Biochemist: The target is the bacterial toxin CcdB: MAQFDIYKTDLELAPLLLEVQSNLLSGLDTKVVIPLIENKKSTPEQLARLHPIVNIEGTEYIIRTAELGAVPKSLLTNKVSNIEDQYRQKIIDALDFLILGF

The starting binder is a nanobody, numbered sequentially along its chain: QVQLQESGGGLVQSGGSLRLSCAASRNISSLNIVGWYRQAPGNQRELVASILGSWFKTYVDSVKGRFTISRDIAENTVYLQMNSLNPEDTAVYYCKGSRYTDTSVNRYWGKGTQVTVSS

Backbone model:
Amino acid sequence: MAQFDIYKTDLELAPLLLEVQSNLLSGLDTKVVIPLIENKKSTPEQLARLHPIVNIEGTEYIIRTAELGAVPKSLLTNKVSNIEDQYRQKIIDALDFLILGF
Amino acid sequence: QVQLQESGGGLVQSGGSLRLSCAASRNISSLNIVGWYRQAPGNQRELVASILGSWFKTYVDSVKGRFTISRDIAENTVYLQMNSLNPEDTAVYYCKGSRYTDTSVNRYWGKGTQVTVSS
């Protein structure tokens, strides 16, 4: 329900979803999310600033910032964690880079 | 309720291509996640590819670069383009759609279509 919450869906291979929608806009029926995919160390991430790597409960994930999209808020019911305390600035920097170029 | 129907299966030589279709009886955009699964004889049904909304696509490693999932809202259909097929891809392929509401997740399965890849 809050910005920087991590959700999972009922599909085993579906990505985790990072909510990046501002809390000031929590009344909208949709939420902007970023998919997180597990980091496979055999394939290095080429856009580390845009797609930062985060650790969630011992597993590394790539935040695929350029693949953000809106989902119905009903999809966001199975909260796994919130990563604001450790990763807020990395995520904001990635979004600034995507949207503003700096 | 949503009914899903697969088509496009058949017999193809190794290295060939097939396009599977999963047609929905109702507006397919109401399905938040659509996936393709396959089941070979003696094996468990396994997820092969999925699409979240109309943009985020996920594949198992064994099909990456060979298979492409896509969604066509106007035709109420989800596709699986299968290229560079090999005999290990032989299976019955199923589509599954999930619709999330405020209170539930409704899941719909197709009846399956056979894909057979000869050497």

How does it sit?

Structural biologist: It has no reliably predicted position on the toxin. Every structure and effect here is a computed prediction, with no lab measurement behind it. Each step is compared with the parent, the best design so far.

Biochemist: True or false: T101L/D102L, in CDR3, would cost the binder some binding.

Structural biologist: True, predicted binding falls. Two polar side chains become leucines, but neither version docks convincingly, so no contact explains the drop.

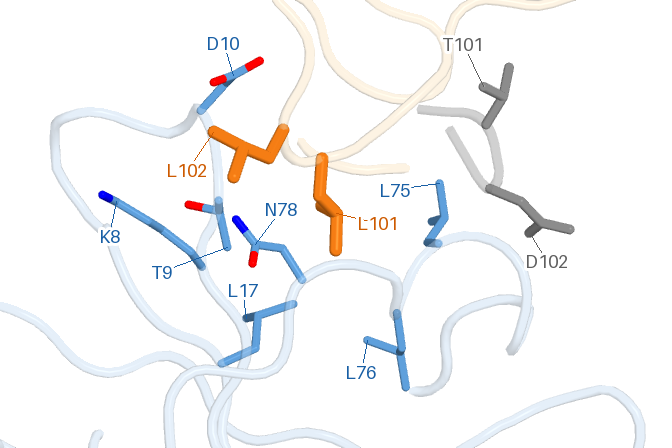
T101L/D102L near target Asp10 and Leu75, with the old binder laid onto the new pose, old side chains gray, new ones orange and target residues blue. The close-ups each come from a single predicted structure, whose polar contacts are dashed; some don't hold up in repeat predictions, and the text doesn't count them.

Biochemist: Is S29R/N32D/K96H worth pursuing?

Structural biologist: Yes, it is predicted to bind better and becomes the parent. A defined pose appears, with CDR1's Asp32 against target Leu75. Neither Arg29 in CDR1 nor His96 in CDR3 holds a consistent contact, and the credit can't be divided among the edits.

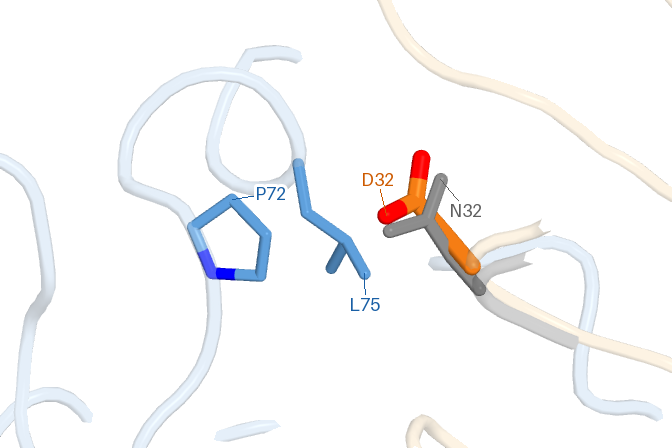
N32D with target Pro72 and Leu75.

Biochemist: Does W55I/T58W/S98R improve affinity?

Structural biologist: No, predicted affinity drops sharply and the pose becomes uncertain. In the parent, CDR2's Trp55 lies against target Val33, Glu67, Leu68 and Gly69, a surface isoleucine probably can't span. Thr58 in CDR2 and Ser98 in CDR3 only graze target Leu13 and Asp10, respectively, but their bulky replacements could also be responsible.

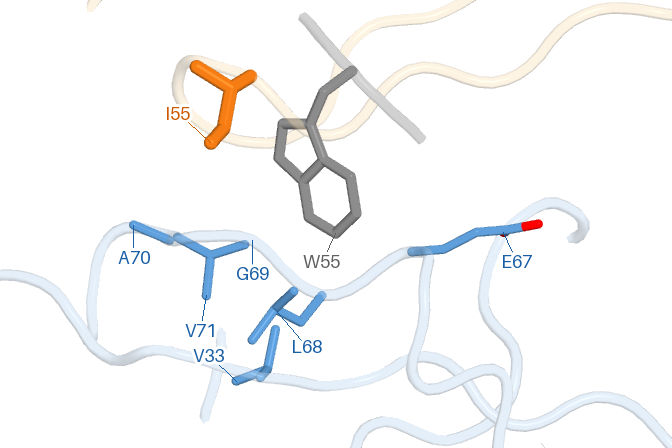
W55I with target Val33, Glu67, Leu68 and Gly69.

Biochemist: True or false: I33V/Y100D would weaken binding.

Structural biologist: True, the predicted loss is large, with no dependable pose left. The parent's Ile33, in CDR1, rests on target Leu11. Its Tyr100, in CDR3, hydrogen-bonds to target Asp10 and Ser74 and lies against Leu75. Valine shortens one contact, while aspartate removes the ring and may repel Asp10.

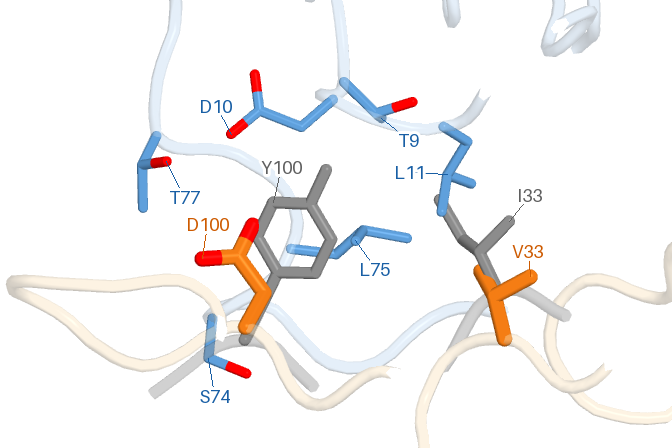
I33V/Y100D with target Asp10, Leu11, Ser74 and Leu75.

Biochemist: Is I33K worth pursuing?

Structural biologist: No, it is predicted to bind far worse, and docking becomes unreliable. This single edit puts a charge where isoleucine meets target Leu11. Despite the acidic residues nearby, the position seems to need a nonpolar side chain.

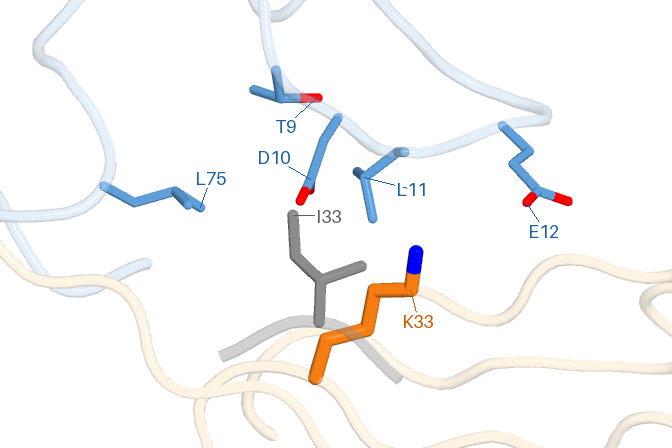
I33K with target Asp10, Leu11 and Glu12.

Biochemist: Does L52E/T58I, in CDR2, raise affinity?

Structural biologist: No, computed affinity falls steeply and no clear pose survives. The parent's Leu52 nestles against target Leu17 and Val71, where burying a carboxylate should be costly. Thr58 only brushes target Leu13, though its replacement may contribute.

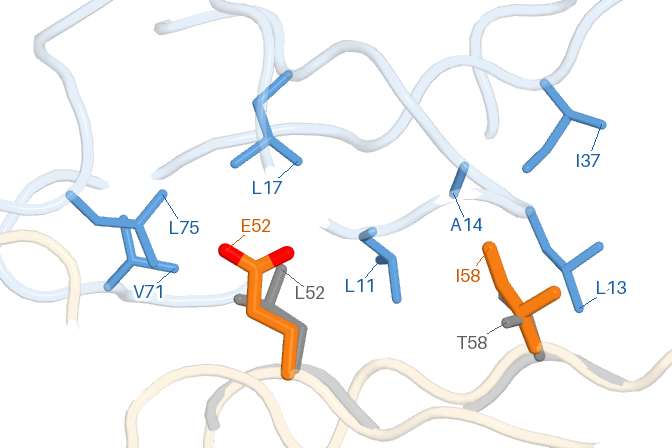
L52E/T58I laid onto the parent's pose, with target Leu13, Leu17 and Val71.

Biochemist: True or false: S30I/G53L/K57T would cost some binding.

Structural biologist: False, it gains predicted binding and is the new parent. In CDR2, Gly53 has no lasting contact, whereas Leu53 reaches target Val71 and Pro72. That hydrophobic match is a plausible cause, though not isolated. Binder positions 30, in CDR1, and 57, in CDR2, stay free of regular contacts. Elsewhere, binder Tyr37, Leu52 and Trp55 pick up target Leu11, Leu75 and Leu17, respectively, while Tyr100 loses a hydrogen bond to Asp10.

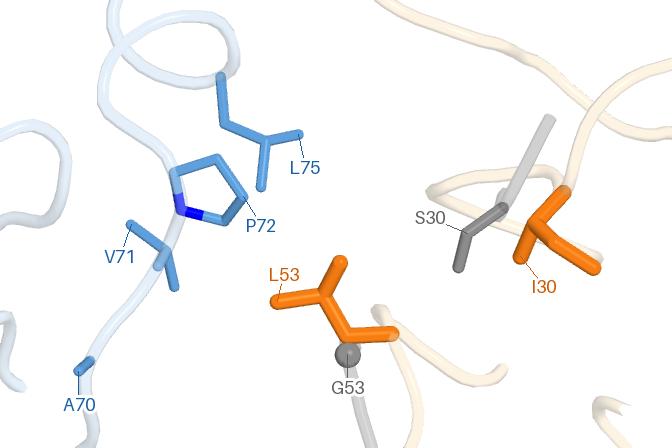
S30I/G53L with target Val71, Pro72 and Leu75.

Biochemist: Is S104E, in CDR3, worth pursuing?

Structural biologist: Yes, it is predicted to bind far better, so it becomes the parent. Neither serine nor glutamate consistently touches the target, which suggests an indirect effect, perhaps on loop shape. The binder's framework Tyr37 trades its contact with target Leu11 for a hydrogen bond to Glu12, while binder Leu52 and Phe56 settle onto Leu11. Binder Ile33 releases target Thr9, and Leu52 releases Leu75.

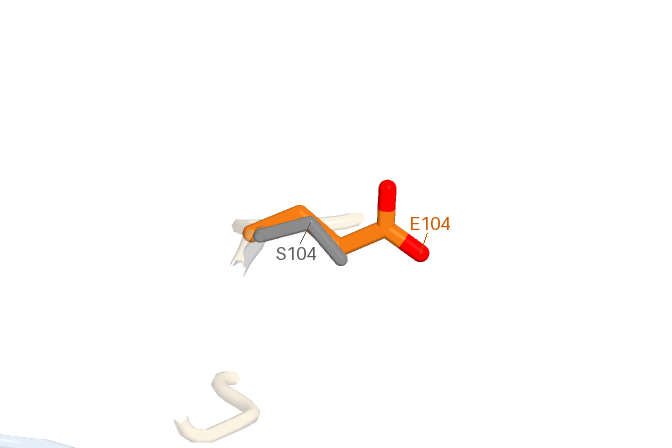
S104E, with no target residue close enough to be drawn.

Biochemist: Does T101F/V105L, in CDR3, improve affinity?

Structural biologist: No, predicted affinity drops a long way. Leu105 presses on target Asp10, which valine only grazes, while Phe101 loses threonine's light touch on target Ser74 and Thr77. The added bulk may unseat the binder, since its Tyr37 loses the bond to Glu12 and its Leu52 leaves Leu11.

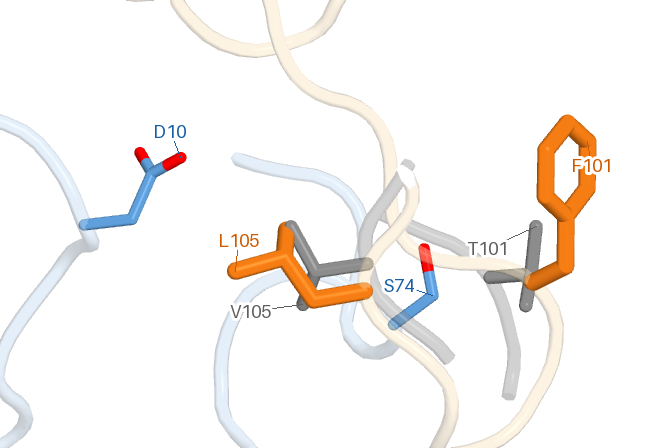
T101F/V105L with target Asp10 and Ser74.

Biochemist: True or false: L52F/S98D/T101V would reduce binding.

Structural biologist: True, predicted binding falls heavily and the placement becomes uncertain. The parent's Ser98 hydrogen-bonds to target Asp10, so aspartate there probably sets like charges together. Phenylalanine may also crowd the spot where binder Leu52 meets target Leu11, and Val101 removes a hydroxyl near target Ser74. Their shares can't be separated.

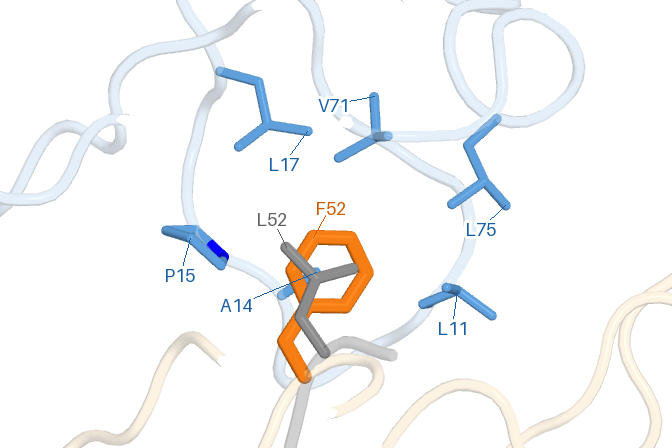
L52F with target Leu11, Leu17 and Val71.

Biochemist: Is I33M/Y59H/T101I worth pursuing?

Structural biologist: No, it is expected to bind much worse. Met33 keeps isoleucine's contacts with target Asp10 and Leu11 and adds Thr9. CDR2's His59 skims target Leu13 as tyrosine does, and Ile101 loses threonine's faint contacts. Binder Tyr37 and Tyr100 lose hydrogen bonds to target Glu12 and Ser74, respectively, which may outweigh methionine's longer reach.

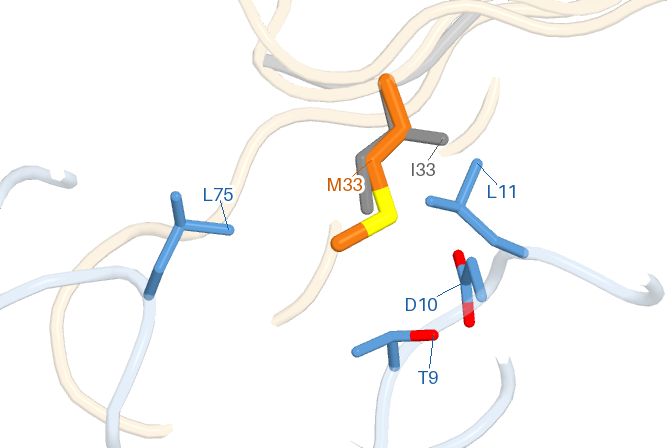
I33M with target Thr9, Asp10 and Leu11.

Biochemist: Does L52F/D102N increase affinity?

Structural biologist: No, modelled affinity is far lower. Phe52 touches target Ala14, Pro15, Leu17, Val71 and Leu75, but gives up leucine's contact with Leu11. Asn102 loses aspartate's slight touch on target Ser74. Binder Asp32, Ile33 and Tyr37 also lose contacts, so the ring may fit only by displacing its neighbours.

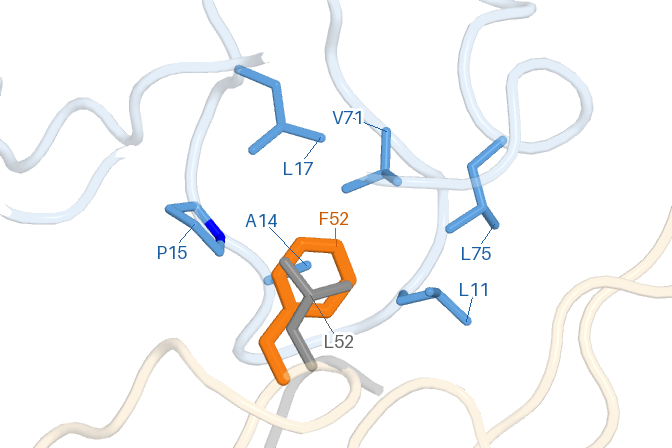
L52F with target Ala14, Pro15, Leu17, Val71 and Leu75.

Biochemist: True or false: H96K, which restores the starting residue, would cost binding.

Structural biologist: True, and the predicted cost is large. Lysine forms a salt bridge with target Asp10, which histidine hardly reaches. However, binder Ile33 loses Asp10, and Leu52 and Phe56 both leave target Leu11. The salt bridge seems to come at the expense of more valuable packing.

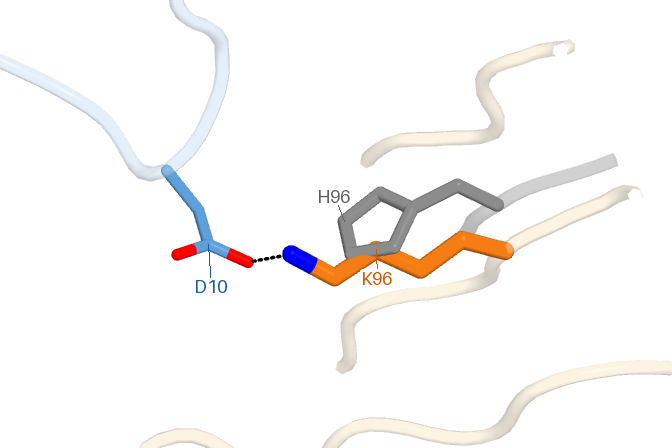
H96K with target Asp10.

Biochemist: Is Y59D/Y100L worth pursuing?

Structural biologist: No, predicted binding is far worse, without a trustworthy pose. The parent's Tyr100 lies on target Thr9 and Leu75 and hydrogen-bonds to the backbone of Asp10. Leucine keeps hydrophobicity but lacks the ring and hydroxyl. Asp59 adds a charge near target Leu13, so either edit could matter.

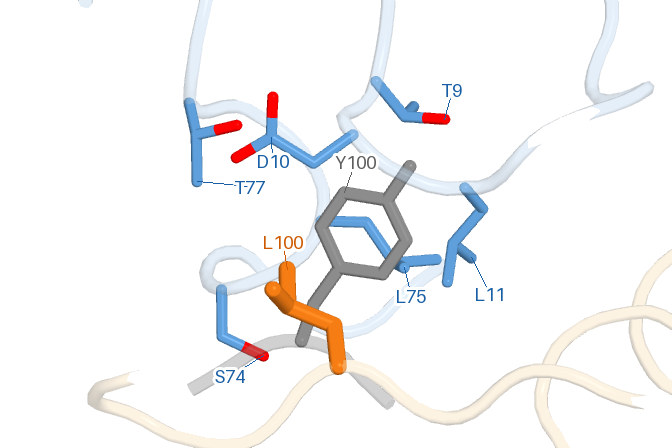
Y100L with target Thr9, Asp10 and Leu75.

Biochemist: Does L53A/H96K improve affinity?

Structural biologist: No, predicted affinity falls sharply. Alanine loses leucine's hold on target Val71 and Pro72. Lys96 again pairs with target Asp10 while binder Leu52 and Phe56 leave Leu11. Because H96K is so costly alone, this doesn't establish what Leu53 is worth.

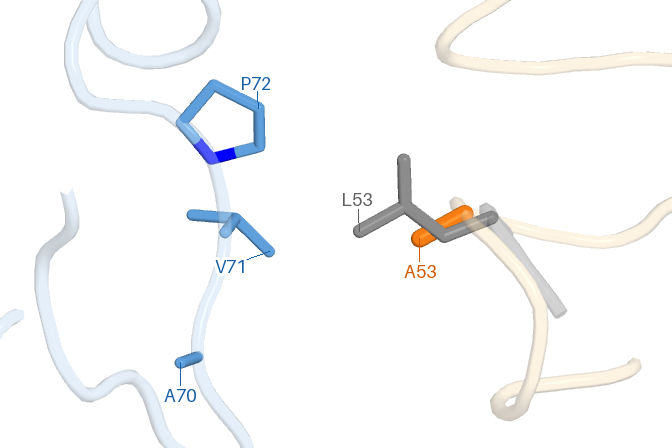
L53A with target Ala70, Val71 and Pro72.

Biochemist: True or false: S54D/R99E would cost some binding.

Structural biologist: False, predicted binding improves, and both edits are carried forward. Position 54 in CDR2 and position 99 in CDR3 have no persistent target contact before or after. The added negative charge might affect loop shape, but the contacts don't explain the gain.

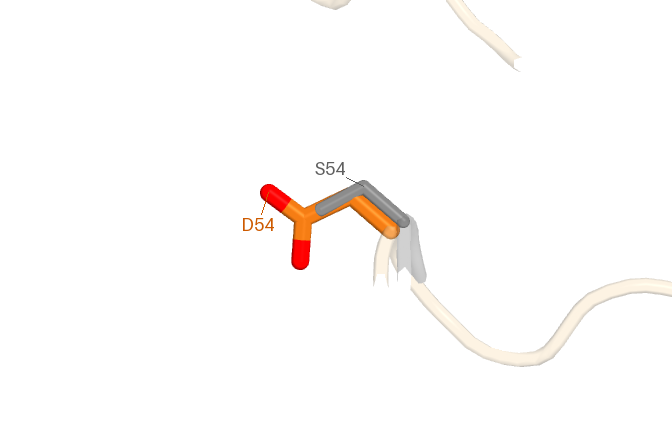
S54D, with no target residue close enough to be drawn.

Biochemist: Is S98Y/Y100A worth pursuing?

Structural biologist: No, it is predicted to bind much worse, and the pose moves. Tyr98 still touches target Asp10 but lacks serine's hydrogen bond. Ala100 still touches target Leu75 but loses tyrosine's bond to the Asp10 backbone. Those bonds probably help position the binder, since its Ile33, Tyr37 and Leu52 lose contacts too.

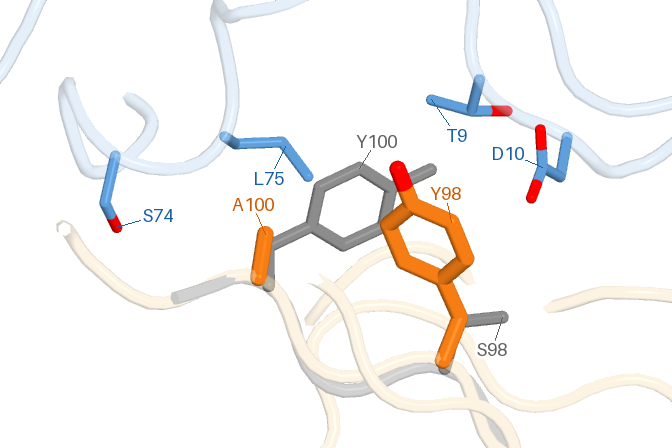
S98Y/Y100A with target Asp10 and Leu75.

Biochemist: Does F56Y/Y59L/R107T improve affinity?

Structural biologist: No, computed affinity drops steeply. CDR2's Phe56 lies against target Leu11, Ala14, Pro35 and Glu67. Tyrosine keeps only Pro35 and adds Pro15, perhaps because its hydroxyl suits that largely nonpolar site poorly. In CDR3, Thr107 gives up arginine's salt bridge to target Asp10, while Leu59 loses tyrosine's glancing contact with Leu13. Binder Tyr37 and Leu47 also let go of target Glu12, and no single edit can be blamed.

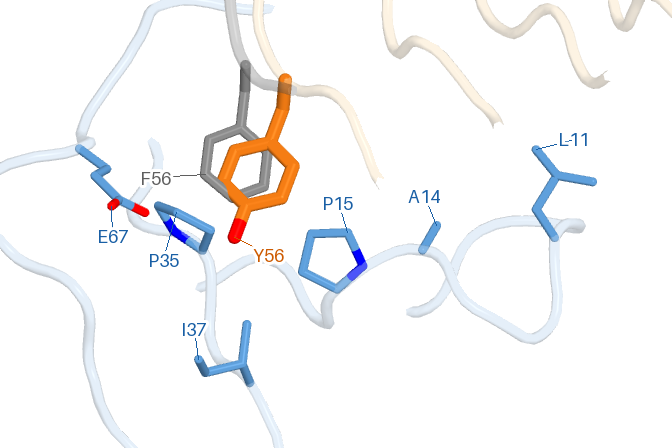
F56Y with target Leu11, Ala14, Pro15, Pro35 and Glu67.

Biochemist: Which design comes out best overall?

Structural biologist: The one carrying S29R/S30I/N32D/G53L/S54D/K57T/K96H/R99E/S104E. It is predicted to bind far better than the start, with a confidently modelled interface: QVQLQESGGGLVQSGGSLRLSCAASRNIRILDIVGWYRQAPGNQRELVASILLDWFTTYVDSVKGRFTISRDIAENTVYLQMNSLNPEDTAVYYCHGSEYTDTEVNRYWGKGTQVTVSS

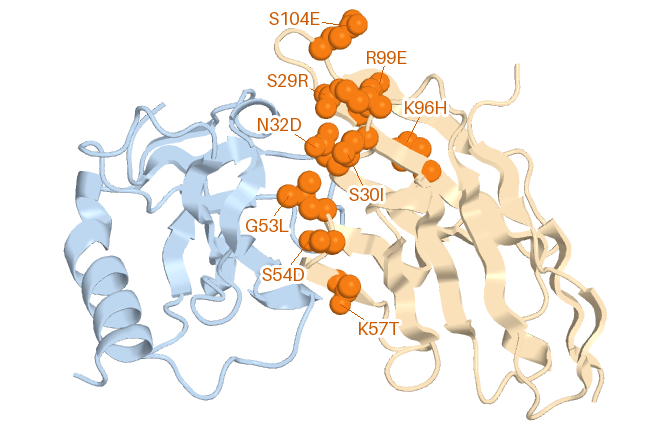
The final complex, target pale blue and binder pale orange, with side chains that differ from the start as orange spheres.

Biochemist: What does this target want from a binder?

Structural biologist: The predictions favor a close fit around the target loop from Asp10 to Ala14. Target Leu11 takes nonpolar side chains: binder Ile33, Leu52 and Phe56. Asp10 takes hydrogen bonds from binder Ser98 and Tyr100 and a salt bridge from Arg107. Glu12 accepts a hydrogen bond from framework Tyr37, while binder Leu47 and Thr58 cover Leu13.

Along the neighbouring target strand and helix, they favor a broad aromatic at binder position 55, where tryptophan covers Leu68 and Gly69 and hydrogen-bonds to the Ala70 backbone. Binder Leu53 covers Val71 and Pro72, and Asp32 and Tyr100 rest on Leu75. Away from direct contact, they favor Glu104, and Asp54 with Glu99 as a pair.

Avoid lysine at binder positions 33 and 96. On the less certain evidence of combined edits, also avoid charge or extra bulk at 52, acids facing target Asp10, and replacing Trp55 or Tyr100. In these predictions, an extra contact is a poor bargain when it disturbs the fit around target Leu11 and Glu12.